User: The target is a putative glutaredoxin from Stutzerimonas stutzeri: MTFVVYGTAACANCKALVSMAKARGIEPVYHLIDSDPALYDQFRELADLNFGLGATVQLPFVVVTGKDVSSVHTGIQGGMEALKFYQSIKE

The starting binder is an antibody Fv: VH: EVQLLESGGGLVQPGGSLRLTCATSGFKISYNGMSWVRQAPGKGLEWVSSYGQLGSNTYYADSVKGRFTISRDNSKSTLSLHMNSLRAEDSALYFCAKASPAVPTPALFGSWGQGTLVTVSS VL: DIQMTQSPSTLSASVGDRVTITCRASQSISRLLAWYQQKPGKAPKLLIYTASKLQSGVPSRFSGSGSGTEFTLTISSLQPDDFATYYCQHLGKNTVTFGQGTKVEIK

Where does it sit?

Expert: It covers a helical stretch from Glu45 to Phe51, the loop and strand from Asp68 to His73, and a helix bearing Phe85, Ser88 and Ile89. All structures and binding effects here are computed estimates, untested by experiment. Binder residues carry HC or LC for heavy or light chain, and unmarked residues are the target's. Numbering is sequential along each chain.

User: What does HC L54S with LC I29W do? HC Leu54 rests against Phe85, and LC Ile29 grazes Leu53.

Expert: The design ranks far lower than its parent, the starting antibody. No reliable pose emerges. Lost hydrophobic contact or the bulky tryptophan could be responsible.

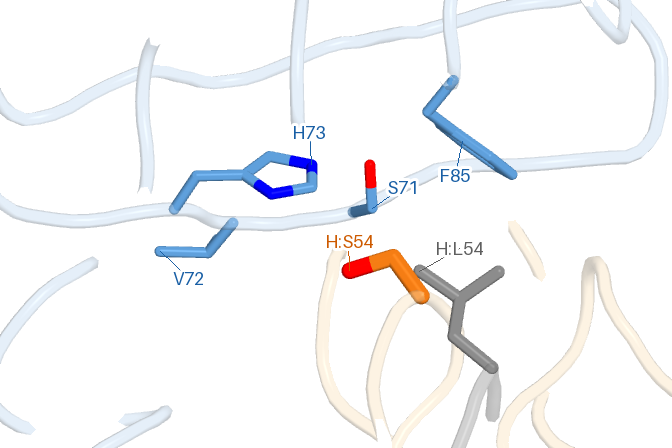
HC L54S is shown with the old side chain gray, the new one orange, and target Ser71, His73 and Phe85 blue. Throughout, dashed lines are the polar contacts of just the one model drawn; the text counts only contacts that most of the models share.

User: And HC K98N/P104H with LC L32M? HC Lys98 pairs with Asp68, HC Pro104 nestles between Leu46 and the strand, and LC Leu32 touches Asp48 and Leu49.

Expert: Predicted binding is much weaker. The antibody cannot be placed confidently, perhaps because a salt bridge goes and CDR-H3 loses a stiffening proline.

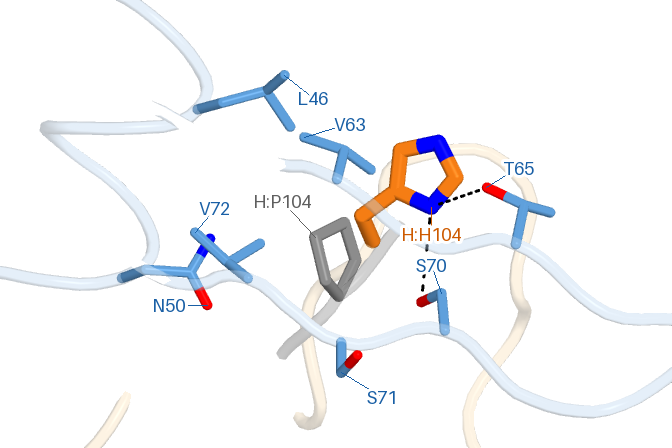
HC P104H is shown with Leu46, Asn50 and Val72.

User: What about HC Y31D with LC R31Y? HC Tyr31 contacts Val69, Phe85 and Ile89 and hydrogen-bonds to Ser88; LC Arg31 forms a salt bridge with Glu45.

Expert: It underperforms badly in silico, with no dependable pose. Aspartate probably suits that hydrophobic patch poorly, and tyrosine cannot replace arginine's charge.

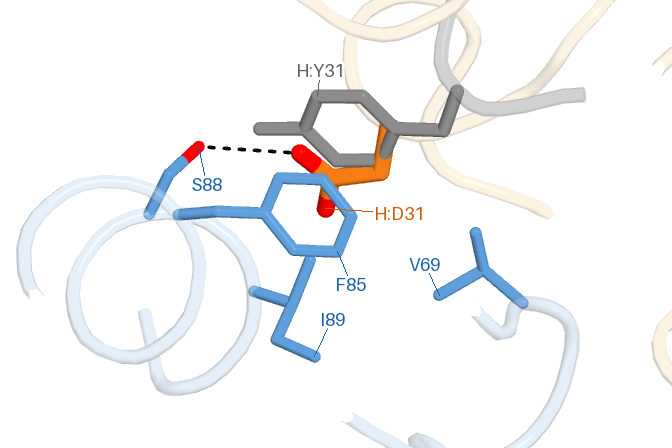
HC Y31D is shown with Val69, Phe85, Ser88 and Ile89.

User: How does HC N32H/L54F/G55D fare? HC Asn32 brushes Asp68 and Val69, HC Leu54 meets Phe85, and HC Gly55 has no steady contact.

Expert: It ranks higher and becomes the parent. HC His32 settles against Val69, HC Phe54 spans Ser71, His73 and Phe85, and HC Asp55 finds no lasting partner. Broader packing plausibly helps, though no edit is tested alone.

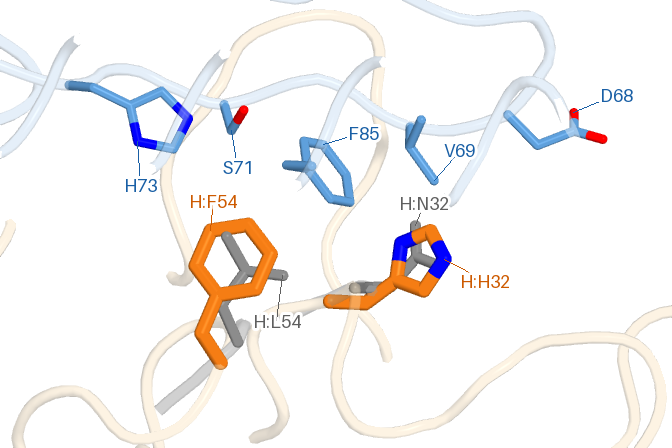
HC N32H/L54F is shown with Val69, Ser71, His73 and Phe85.

User: And HC V103S/T105L? Both original CDR-H3 residues lean on Leu49.

Expert: The modelled interaction gets weaker. HC Leu105 keeps Leu49, but HC Ser103 only skims Ser70, and HC Pro101 loses Val69. Serine may be too small and polar to cover Leu49.

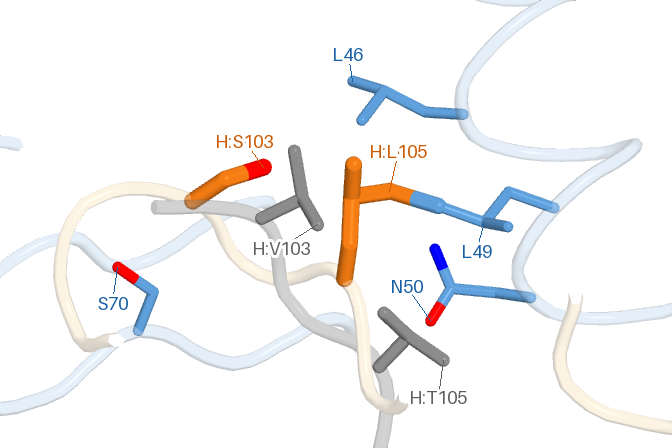
HC V103S/T105L is shown with Leu49 and Ser70.

User: What of HC Y31N with LC R31D/K93M? HC Tyr31 covers the Phe85 patch, LC Arg31 pairs with Glu45, and LC Lys93 hydrogen-bonds to Asn50's backbone.

Expert: This ranks far worse and yields no trustworthy pose. Likely causes include losing the aromatic ring and putting a negative charge near Glu45.

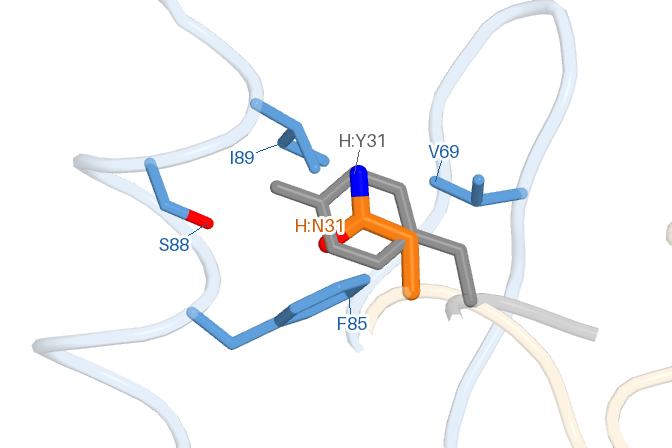
HC Y31N is shown with Val69, Phe85 and Ile89.

User: And HC P106R with LC K53N? Neither original residue touches the target steadily.

Expert: Predicted binding is stronger, making this the parent. Neither new residue makes steady contact, while LC Lys93 moves from Asn50 to Phe51. The contacts don't clearly explain the gain.

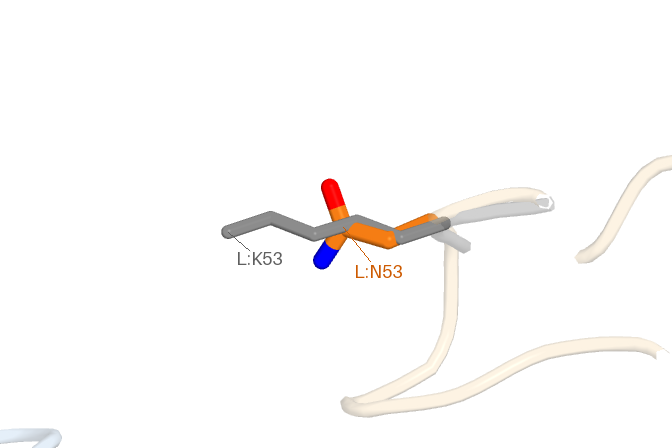
LC K53N is shown with no target residue close enough to draw.

User: What happens with LC S28T/S30G/R31L? Both CDR-L1 serines graze Leu53, and LC Arg31 pairs with Glu45.

Expert: The design ranks much lower. The faint Leu53 contacts persist, but LC Leu31 has no stable partner, so the missing salt bridge is the main suspect.

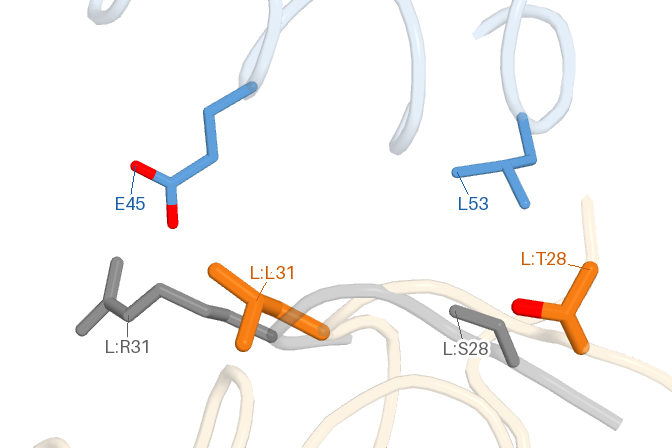
LC S28T/R31L is shown with Glu45 and Leu53.

User: And LC R31P/L91I? These replace Glu45's salt-bridge partner and a leucine touching Leu49.

Expert: The modelled interaction gets far weaker. LC Pro31 touches Glu45 and LC Ile91 retains Leu49. Packing seems a poor substitute for charge pairing, though isoleucine may also cost something.

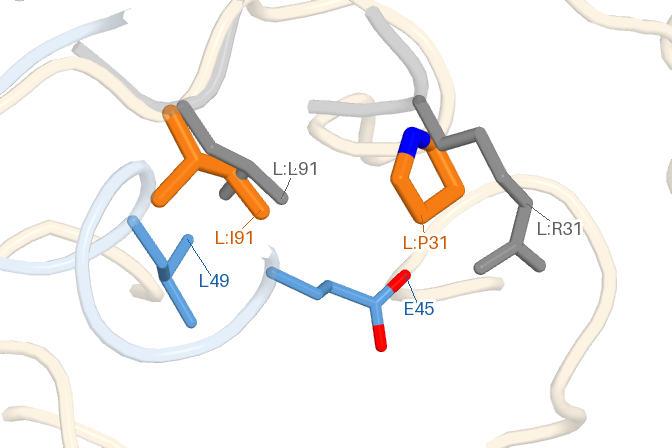
LC R31P/L91I is shown with Glu45 and Leu49.

User: How about HC F54V with LC S30A? HC Phe54 lies across Ser71, His73 and Phe85; LC Ser30 brushes Leu53.

Expert: It underperforms the parent in silico. HC Val54 keeps His73 and Phe85 but loses Ser71, while LC Ala30 still brushes Leu53. Despite contacts gained elsewhere, the ring's reach is probably missed.

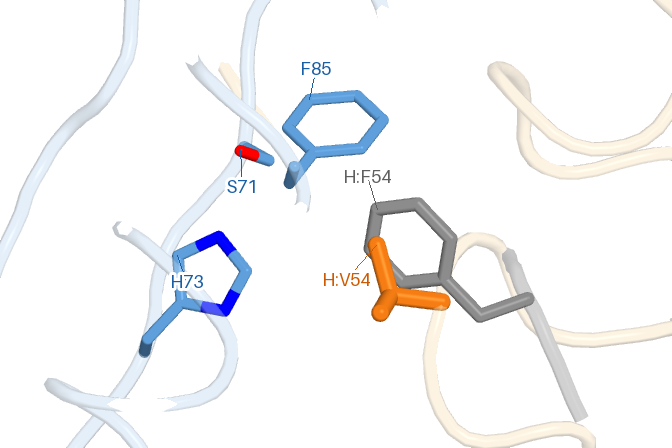
HC F54V is shown with Ser71, His73 and Phe85.

User: And HC Y31W/P101V with LC I29M? HC Tyr31 engages Val69, Phe85, Ser88 and Ile89; HC Pro101 meets Asp68, Val69 and Ser70; LC Ile29 skims Leu53.

Expert: Predicted binding is weaker. HC Val101 and LC Met29 preserve their contacts, but HC Trp31 loses Val69 and the Ser88 hydrogen bond. HC His32 also trades Val69 for Asp68's backbone. Tyrosine may simply fit better than a larger ring.

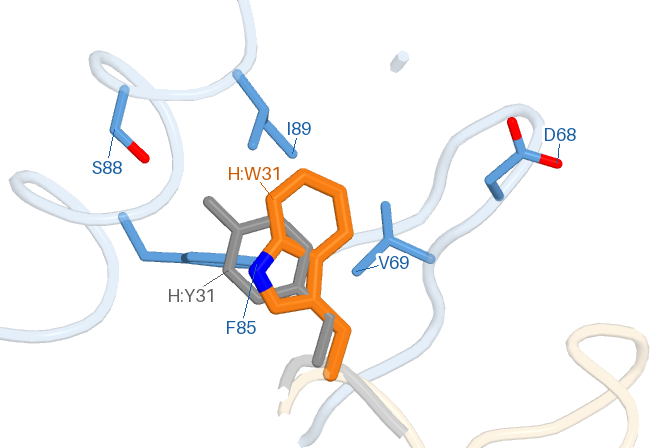
HC Y31W is shown with Val69, Phe85, Ser88 and Ile89.

User: What about HC H32N/P104Q with LC K93V? HC His32 touches Val69, HC Pro104 touches Leu46 and the strand, and LC Lys93 touches Phe51.

Expert: It ranks worse. HC Gln104 hydrogen-bonds to Ser70 but leaves Leu46, HC Asn32 leaves Val69, and LC Val93 adds Asn50. The Ser88 bond and His73 contact also disappear, so the losses apparently outweigh the gains.

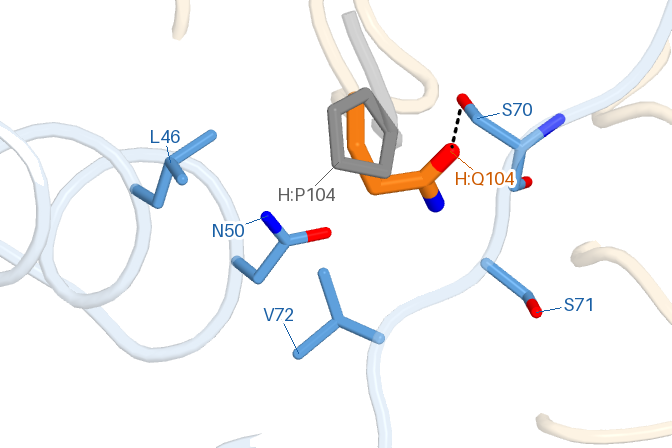
HC P104Q is shown with Leu46, Ser70 and Val72.

User: And HC P104Y with LC L32F? The proline lies against Leu46 and Ser70 through Val72, the leucine against Asp48 and Leu49.

Expert: The design ranks far lower. HC Tyr104 adds Val63 and a hydrogen bond to Thr65, and LC Phe32 adds Glu45 and Leu53, while HC Phe54 loses His73. Contacts alone don't explain so large a drop; the rings may crowd the interface.

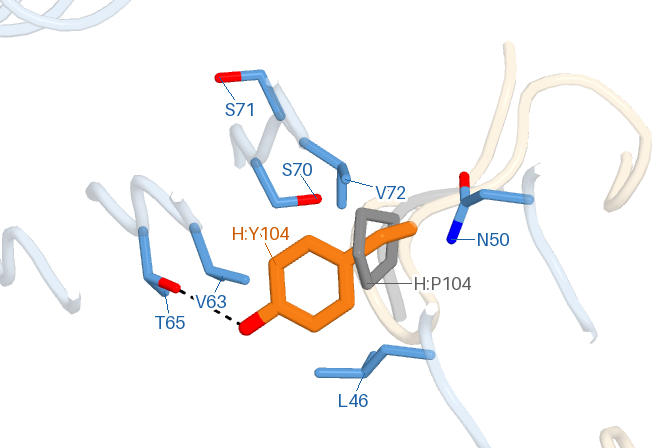
HC P104Y is shown with Leu46, Val63, Thr65 and Val72.

User: What does HC Y31H with LC I29K/S30P do? The tyrosine covers the Phe85 patch, and both LC residues lightly touch Leu53.

Expert: The modelled interaction gets weaker. HC His31 keeps only Phe85, and both edited LC residues leave Leu53. The pose shifts, making new contacts but giving up the Glu45 salt bridge and some Leu49 packing, which probably matter more.

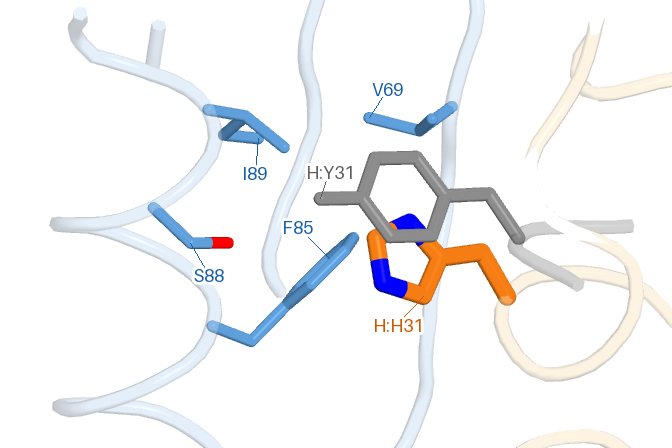
HC Y31H is shown with Val69, Phe85 and Ser88.

User: And HC H32L with LC L91I/K93L? The old residues contact Val69, Leu49 and Phe51, respectively.

Expert: It ranks lower. Those contacts survive, with HC Leu32 adding Asp68 and LC Leu93 adding Asn50. The cost may be indirect, since HC Tyr31 loses its Ser88 bond and HC Phe54 loses His73.

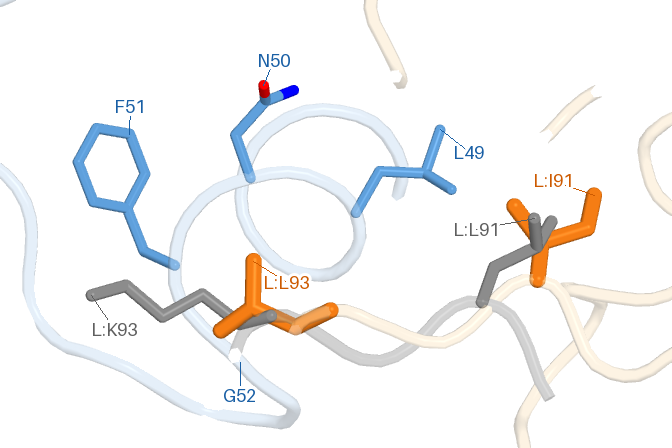
LC L91I/K93L is shown with Leu49, Asn50 and Phe51.

User: How about LC S30G/K93N? LC Ser30 grazes Leu53, and LC Lys93 rests on Phe51.

Expert: Predicted binding is weaker. LC Asn93 exchanges Phe51 for packing and a hydrogen bond with Asn50, and LC Gly30 leaves Leu53. The shorter side chain or a more flexible CDR-L1 could be responsible.

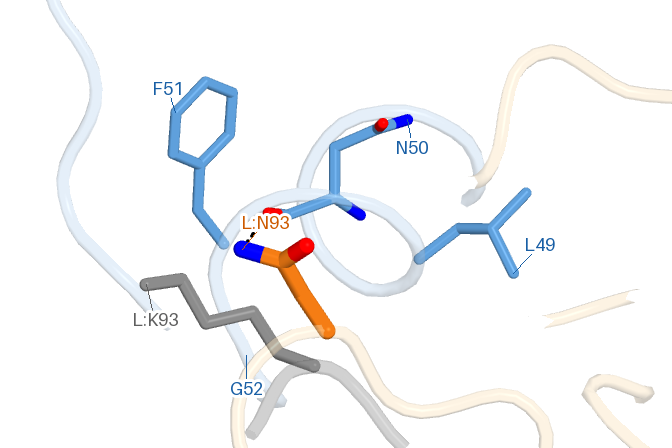
LC K93N is shown with Asn50 and Phe51.

User: Which design ranks best overall?

Expert: The one carrying HC N32H/L54F/G55D/P106R and LC K53N, which ranks far higher than the start: VH: EVQLLESGGGLVQPGGSLRLTCATSGFKISYHGMSWVRQAPGKGLEWVSSYGQFDSNTYYADSVKGRFTISRDNSKSTLSLHMNSLRAEDSALYFCAKASPAVPTRALFGSWGQGTLVTVSS VL: DIQMTQSPSTLSASVGDRVTITCRASQSISRLLAWYQQKPGKAPKLLIYTASNLQSGVPSRFSGSGSGTEFTLTISSLQPDDFATYYCQHLGKNTVTFGQGTKVEIK

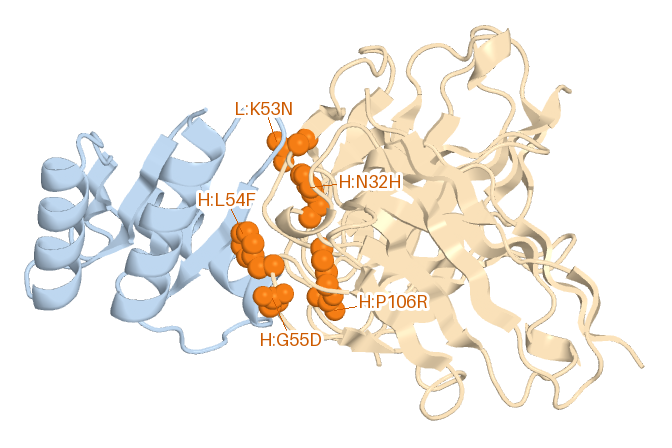
The final complex is shown with the target pale blue, the binder pale orange and the changed side chains as orange spheres.

User: What does this target want from a binder?

Expert: The predictions favor aromatic cover around Val69 and Phe85: tyrosine at HC 31, also hydrogen-bonding to Ser88, histidine at HC 32, and phenylalanine at HC 54, reaching Ser71 and His73. Along the strand, the best model keeps HC Gln53 and the compact HC Pro101 and HC Pro104.

Around Leu49, they favor modest, mostly nonpolar side chains: HC Val103, HC Thr105, LC Leu32 and LC Leu91. They also favor a positive arginine at LC 31 opposite Glu45, and a long lysine at LC 93 beside Phe51.

They argue against losing that salt bridge, putting small polar residues on hydrophobic patches, or introducing rings at HC 104. Extra contacts alone do not ensure stronger predicted binding. Because the edits come in groups, each positional preference remains an inference.